Mutating a minibinder against SecB

The target is the preprotein translocase subunit SecB from Clostridiaceae, possibly a single domain of it. Its site comprises a strand near the N terminus, a neighboring helical surface and a proline-rich loop.

Target sequence: MKKNSVLKFTDYVVDEIIFKNNYSDEESFNIDFDIDSNVNFKDETNFELHMVVELFKSLDISPFKMRVKVTGFFQIESMEAGKKENFVKQNAVAILFPYVRALISNYTALCNVPPLILPPINVVEYIKNKSSEI

Starting binder, 75 residues: GEFLNILFPRKPYDYDGEDEEDELIVHAPATKLSPDDILLFVKDLLLYFGEQFEVEVIYIGDPELAEKIDELVNQ

Backbone model:
Amino acid sequence: MKKNSVLKFTDYVVDEIIFKNNYSDEESFNIDFDIDSNVNFKDETNFELHMVVELFKSLDISPFKMRVKVTGFFQIESMEAGKKENFVKQNAVAILFPYVRALISNYTALCNVPPLILPPINVVEYIKNKSSEI
Amino acid sequence: GEFLNILFPRKPYDYDGEDEEDELIVHAPATKLSPDDILLFVKDLLLYFGEQFEVEVIYIGDPELAEKIDELVNQ
């Protein structure tokens, strides 16, 4: 018999939104995004996940540029501390990302730019692949 | 408020010892997500967890959305 691991996402706060409209007359763009994260443990059970998403960072021509920083608050029970730290981070990333997607789509809609909805992705794999770049 | 419980039991045929497989249980608020955002969330979970775990979503809220979630999970 094994104990269940319980990960509770309680809420998030927005630390930073920077948005600059480029007033493009183009109606479609390929979505360009950069996602990063880091974890900060407050004690054995409480941690924060910081996520930064940058849109159109690498493009000369874009409909807008946007940077979003969010802090998610999490609790973990019955996790073997230290042994599974990467696993906890990876699961938290997968849980927080959908909320950041919703934030971005709502914000861009309110700005009357082409609405931007980040596609369904394995965000954990995305970040791993990004970290392996030179 | 409105709220998601997501269960990730390990798929049985990958390991079938004593039925003492660990589960990951995720509790997350649904109140900041539209119905479409919740469906995209479920799709994310299936992409990340779906090959190694069963994904079971318990959603307490609008019955029509709950049905759509069940359709995605049981595809």
């Amino acid at each position: 018999m094994k104990k269940n691991s319980v990960l509770k996402f309680t809420d998030y706060v927005v630390d930073e939104i920077i948005f600059k409209n480029n007033y493009s007359d183009e109606e479609s763009f390929n979505i360009d995004f950069d996602i990063d994260s880091n974890v900060n443990f407050k004690d054995e059970t409480n941690f924060e996940l910081h996520m930064v998403v940058e849109l159109f960072k690498s493009l000369d021509i874009s409909p807008f540029k946007m940077r979003v920083k969010v802090t998610g608050f999490f609790q973990i029970e019955s996790m073997e501390a230290g042994k599974k730290e990467n696993f906890v981070k990876q699961n938290a990333v997968a849980i927080l990302f959908p909320y950041v997607r919703a934030l971005i789509s709502n914000y861009t809609a309110l700005c009357n730019v082409p609405p931007l909805i980040l596609p369904p992705i394995n965000v954990v794999e995305y970040i791993k692949n990004k970290s392996s770049e030179i | 408020g409105e709220f998601l419980n997501i269960l990730f039991p390990r798929k049985p045929y990958d390991y079938d010892g004593e039925d003492e497989e660990d589960e990951l249980i995720v509790h997350a608020p649904a109140t900041k997500l539209s119905p479409d955002d919740i469906l995209l969330f479920v799709k994310d979970l299936l992409l990340y967890f779906g090959e190694q775990f069963e994904v079971e979503v318990i959603y307490i809220g609008d019955p029509e959305l709950a049905e759509k979630i069940d359709e995605l999970v049981n595809q």

The binder's second strand pairs with the target strand from S5 to F9. Its first helix lies against target residues N91 to A102 and the target loop around P120. All structures and outcomes here are computed rather than measured, so read every binding effect as a prediction.

Step 1. Does the binder mutation D44Y clear the bar set by the starting design?

Result: No, predicted binding falls far short. Binder helix residue D44 forms a salt bridge with target R101, hydrogen bonds to the target I121 backbone and rests against target F97. With tyrosine, the binder cannot be placed reliably, probably because a bulky neutral ring cannot replace the compact carboxylate.

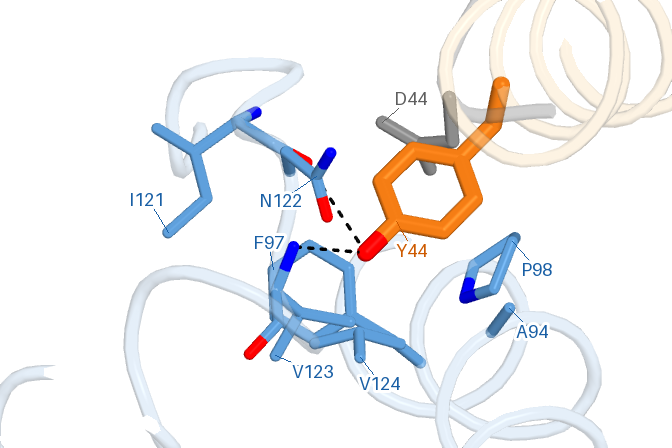
D44Y near target F97, P98 and I121, with the old side chain gray, the new one orange and target residues blue. Each close-up shows one of several predicted models, with close polar atoms joined by dashes; the text goes by what most predictions agree on, which may be fewer bonds.

Step 2. Which way, if any, does binding move with I25T+H27E+F49Y?

Result: Upward, as predicted binding improves. Binder strand positions 25 and 27 keep their backbone hydrogen bonds, although T25 gives up packing against target N4 and V6. On the binder helix, Y49 gains a hydrogen bond to target N91, while Y48 loses its own and leaves target Q90. The new hydroxyl may help, but no mutation is isolated. All three carry forward.

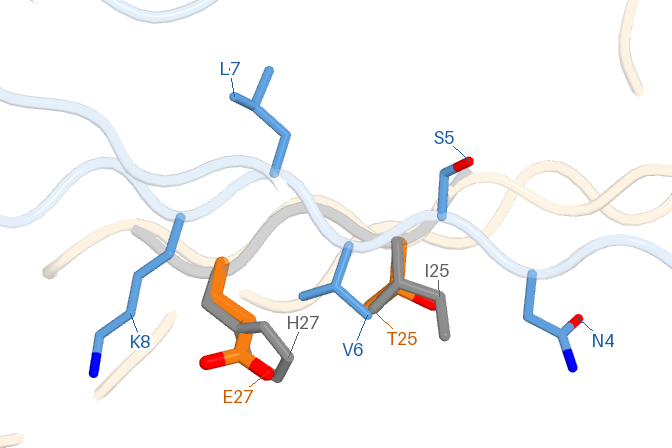
H27E and I25T beside the target strand from N4 to K8.

Step 3. Is V26F+L33N+L45F expected to keep, gain or lose binding?

Result: It is predicted to lose heavily. Binder V26 normally meets target I95, which binder L45 grazes, and binder loop residue L33 lies against target Y99. No dependable arrangement emerges for the variant. Two added rings may crowd I95, or asparagine may cover Y99 poorly.

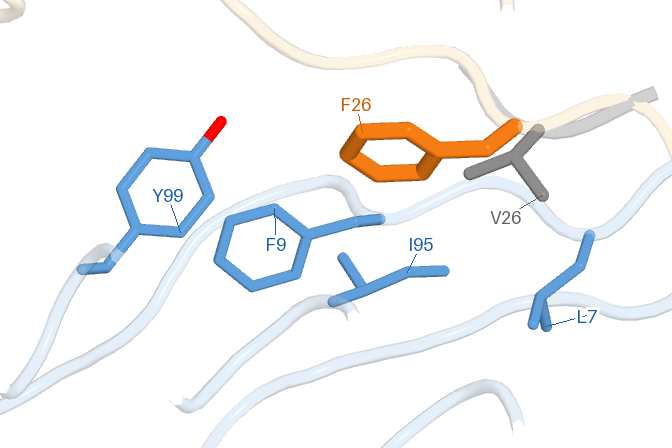
V26F near target L7, F9, I95 and Y99.

Step 4. Is P29N+L47Q+Y49F at least as good as the best design so far?

Result: No, modeled binding is far worse. Binder N29 keeps the backbone hydrogen bond to target Y99 but loses proline's packing against target F9 and Y99. Binder Q47 only brushes the target loop from P120 to N122, and binder K43 leaves it. Binder F49 touches target N91 and A94 without a hydrogen bond. Lost nonpolar packing at both sites plausibly contributes.

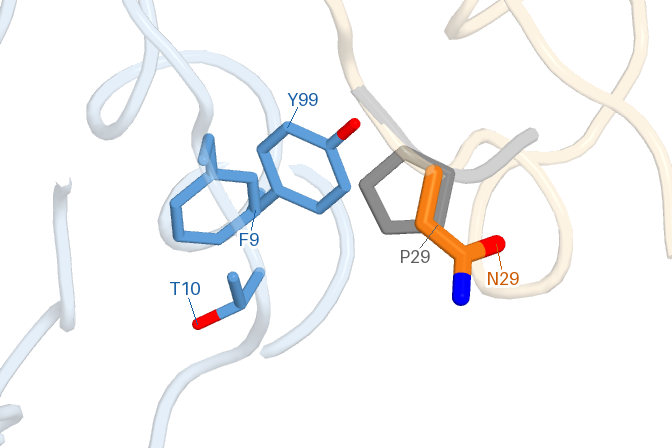
P29N near target F9, T10 and Y99.

Step 5. What is the direction of any change with D37N+Y48D+Y49H?

Result: Downward, with weaker predicted binding. Binder N37 still meets target A102. Binder D48 trades contact with target V124 for a hydrogen bond to the target V123 backbone, and binder H49 bonds to target N91 without packing against it. This suggests that polar contacts do not make up for the tyrosine rings.

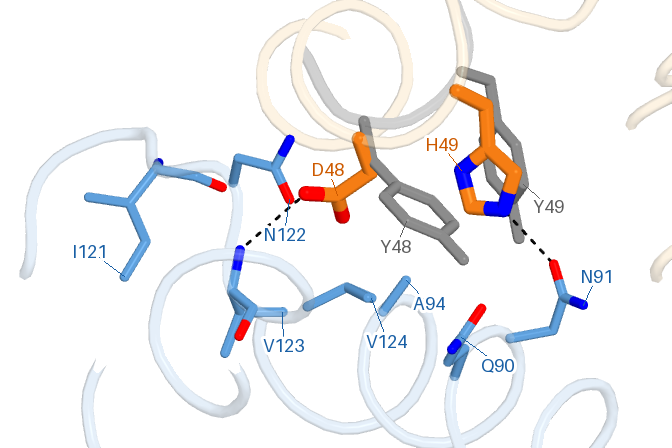
Y48D and Y49H near target N91, A94, V123 and V124.

Step 6. Should E20D+L24A+D44Y keep, gain or lose binding?

Result: A large loss is predicted. Binder E20 and L24 ordinarily touch target M1 and S5, respectively, but this variant has no trustworthy placement. D44Y alone has the same effect in step 1, so it may be explanation enough.

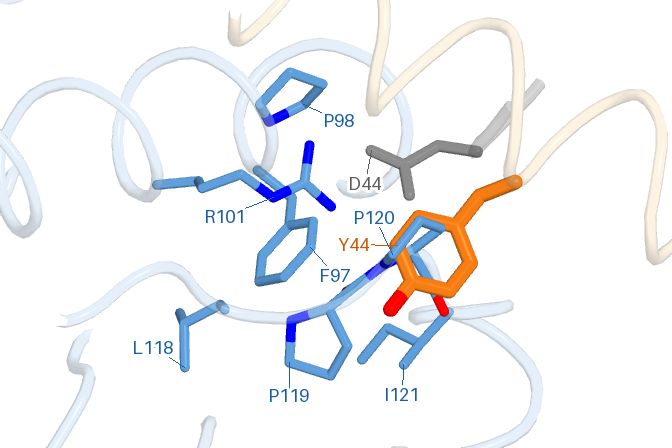
D44Y, overlaid on the earlier design's pose, near target F97, R101 and I121.

Step 7. Does E27Y+P29N+Y49F measure up to the best design so far?

Result: No, its predicted binding falls short. Binder Y27 preserves the strand pairing and adds contact with target V6, but binder N29 again loses packing against target F9 and Y99. Binder F49 scarcely reaches target N91, whose hydrogen bond returns to binder Y48. The mutations shared with step 4 are the likely liabilities, though they are not separated.

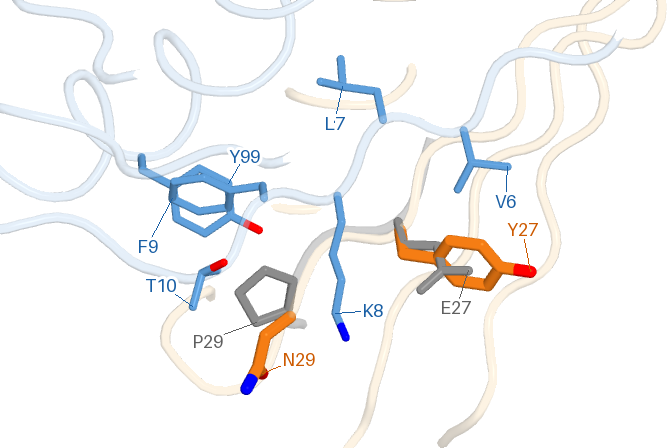
E27Y and P29N near target V6, K8, F9 and Y99.

Step 8. Which way, if any, does L7F+L45M shift binding?

Result: Upward, as modeled binding improves. Binder helix residue M45 settles against target I95, which leucine only grazes, and binder L47 adds packing with target N122. Binder position 7, in the first strand, has no lasting target contact before or after. Methionine's flexible reach may help, but the credit belongs to the pair, and both carry forward.

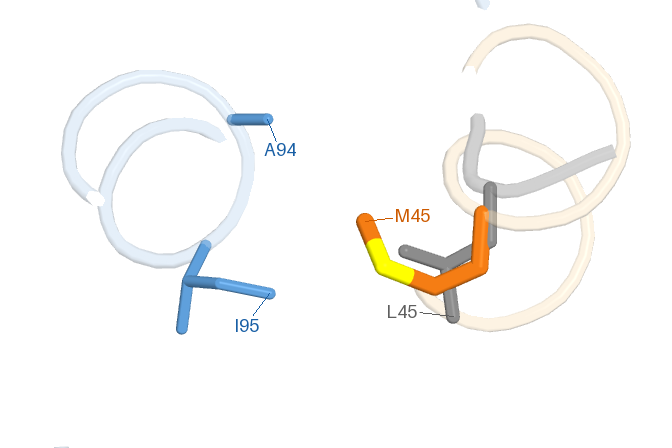
L45M beside target A94 and I95.

Step 9. Is E21P likely to keep, gain or lose binding?

Result: It is expected to keep about the same binding. Binder loop residue E21 touches target K3 and F87 and hydrogen bonds to target S5. Proline instead rests against target S5, M79 and F87, so new packing may offset the lost bond. The mutation is not retained.

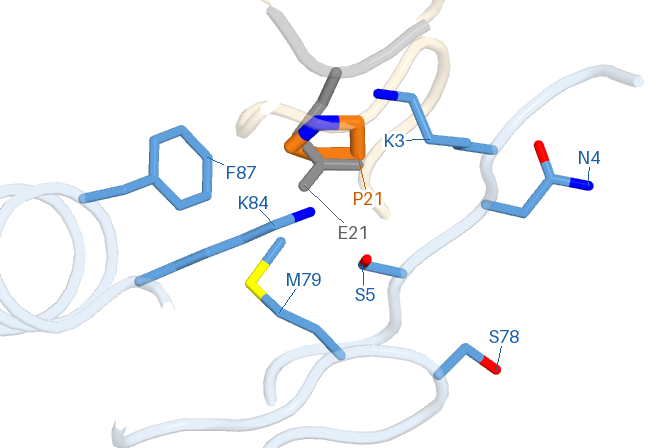
E21P near target K3, S5, M79 and F87.

Step 10. Does F8L clear the bar set by the best design so far?

Result: Yes, and it is predicted to surpass it. Neither side chain at this position in the binder's first strand contacts the target steadily. Elsewhere, binder E23 and D44 gain contact with target K2 and P98, respectively, and binder L47 gains a backbone hydrogen bond to target N122. The effect may be indirect, through the binder's own packing. F8L carries forward.

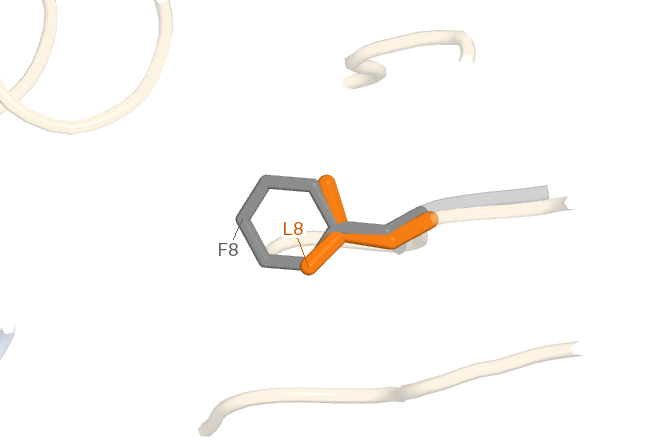
F8L, with no target residue close enough to draw.

Step 11. What is the direction of any change with L40F+M45L+Y48F?

Result: Downward, as predicted binding deteriorates. Binder F40 adds contact with target I117, binder F48 exchanges target N91 for Q90, and position 45 only skims target I95 with either side chain. Binder E23, T25 and D44 lose packing with target K2, V6 and P98, respectively. The binder may sit less snugly, but no single cause stands out.

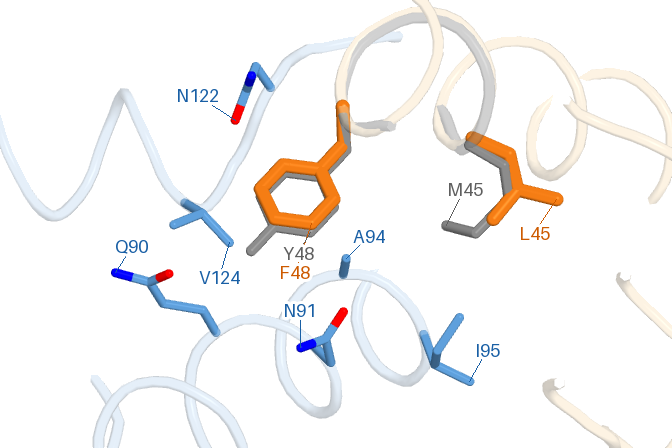
Y48F and M45L near target Q90, N91, A94 and I95.

Step 12. Would L47Y keep, gain or lose binding?

Result: It is predicted to lose binding. Binder Y47 still covers target P120 and I121, but loses leucine's packing and backbone hydrogen bond with target N122. The salt bridge from binder E23 to target K2 also disappears. The larger ring probably fits this loop less well.

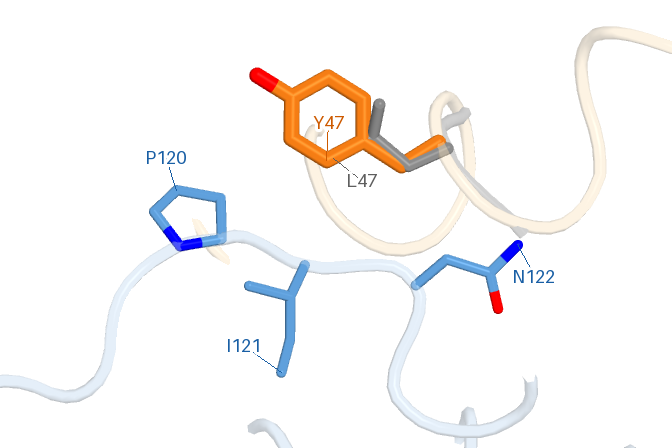
L47Y beside target P120, I121 and N122.

Step 13. Does A28N+Y49E at least match the best design so far?

Result: No, computed binding falls far below it. Binder A28 normally sits against target F9, while binder Y49 touches and hydrogen bonds to target N91. The variant yields no reliable complex. A larger polar residue beside F9, or a charge replacing the ring, could be responsible.

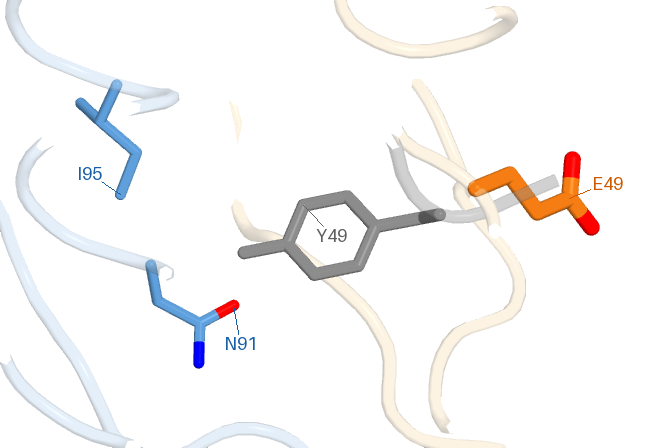
Y49E near target N91 and I95.

Step 14. Which way, if any, does Y48F alone move binding?

Result: Neither way, as predicted binding stays about level. Binder F48 keeps tyrosine's contacts with target N91, A94, N122 and V124 and adds Q90. The hydroxyl seems dispensable, which points toward L40F or M45L as the trouble in step 11. Y48 stays.

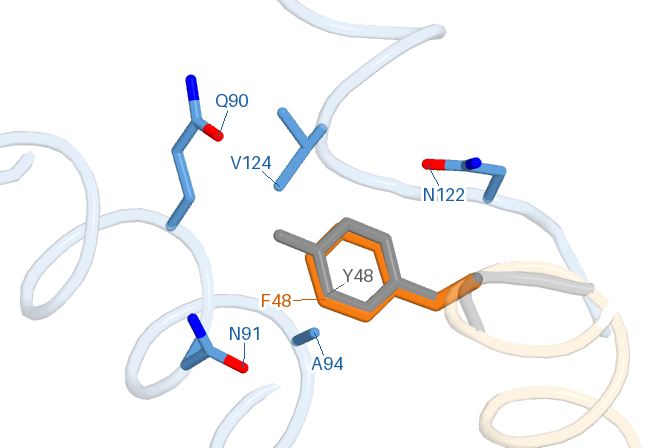
Y48F among target Q90, N91, A94, N122 and V124.

Step 15. Is E18D+Y48F expected to keep, gain or lose binding?

Result: It is predicted roughly to keep it. Shortening binder loop residue E18 removes only a glancing contact with target K3. Binder F48 loses target N122 but gains Q90 and retains its other partners, again suggesting that the ring suffices. Neither mutation is retained.

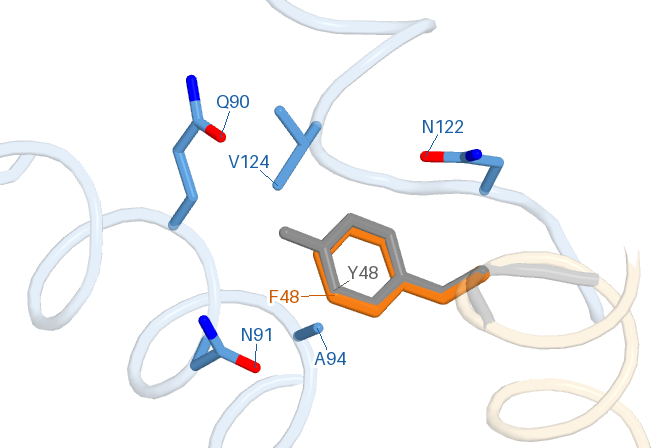
Y48F near target Q90, N91, A94 and V124.

Step 16. Does E20S+E27Q+F41Y reach the standard of the best design so far?

Result: No, predicted binding falls short. Binder S20 still grazes target K3, binder Q27 maintains the strand pairing, and binder Y41 stays against target P98 and Y99. Only binder D44's contact with P98 is lost, so the contacts explain little. A hydroxyl at position 41 may be costly to bury.

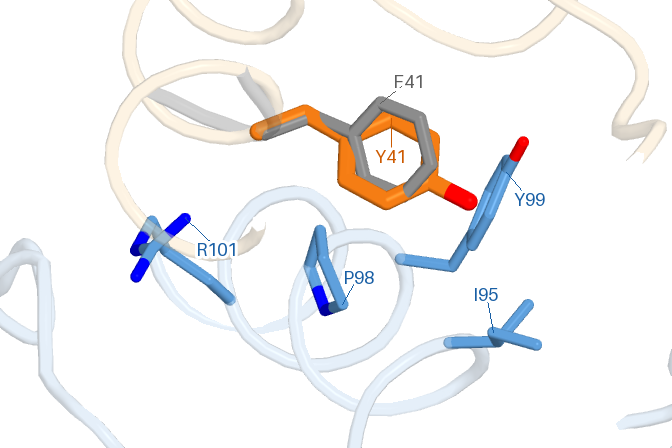
F41Y near target I95, P98, Y99 and R101.

Step 17. What is the direction of any change with D19Q+E20Y+T25M?

Result: No clear change is predicted. Binder loop positions 19 and 20 have at most marginal contacts before and after. Binder M25 loses packing against target V6 but keeps the backbone hydrogen bonds to target S5 and L7, which probably matter more. These mutations are not retained.

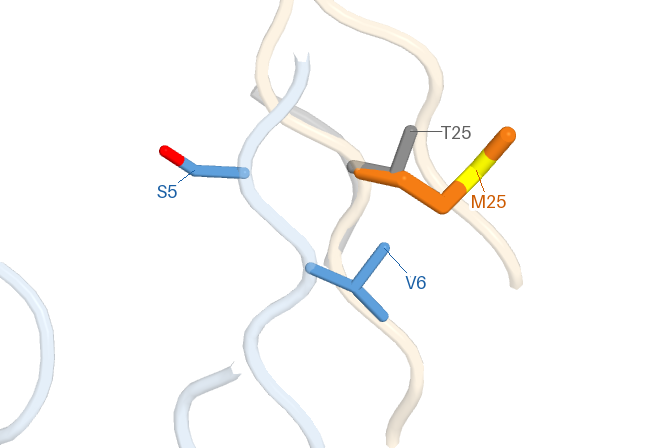
T25M beside target S5 and V6.

The best design overall comes from step 10 and carries L7F+F8L+I25T+H27E+L45M+F49Y. Its predicted binding is far better than the starting design's, and its interface is modeled with confidence.

Final sequence: GEFLNIFLPRKPYDYDGEDEEDELTVEAPATKLSPDDILLFVKDMLLYYGEQFEVEVIYIGDPELAEKIDELVNQ

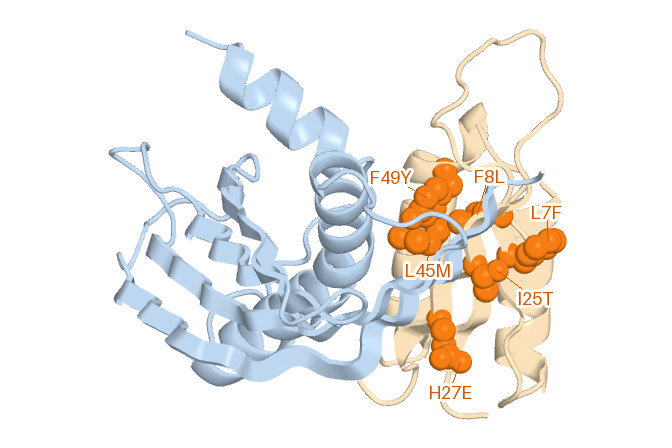
The final complex, with the target pale blue, the binder pale orange and side chains that differ from the start as orange spheres.

The predictions favor a binder whose backbone, from position 22 to 27, pairs with target K3 to F9, followed by compact, nonpolar A28 and P29 against target F9, with the proline also meeting target Y99. On the binder helix, they favor phenylalanine at 41 over target P98 and Y99, aspartate at 44 for target R101, leucine at 47 along the target loop, and tyrosine or phenylalanine at 48. Binder Y49 beside target N91 and binder M45 near target I95 belong to improved combinations, though neither is tested alone. Away from the interface, leucine is preferred to phenylalanine at binder position 8, while the binder loop from 18 to 21 tolerates several changes.

The clearest substitutions to avoid are tyrosines at binder positions 44 and 47. With less certainty, because they occur only in combinations, the predictions also disfavor asparagine at 28, 29 or 33, acidic residues at 48 or 49, and added rings at 26, 40 or 45.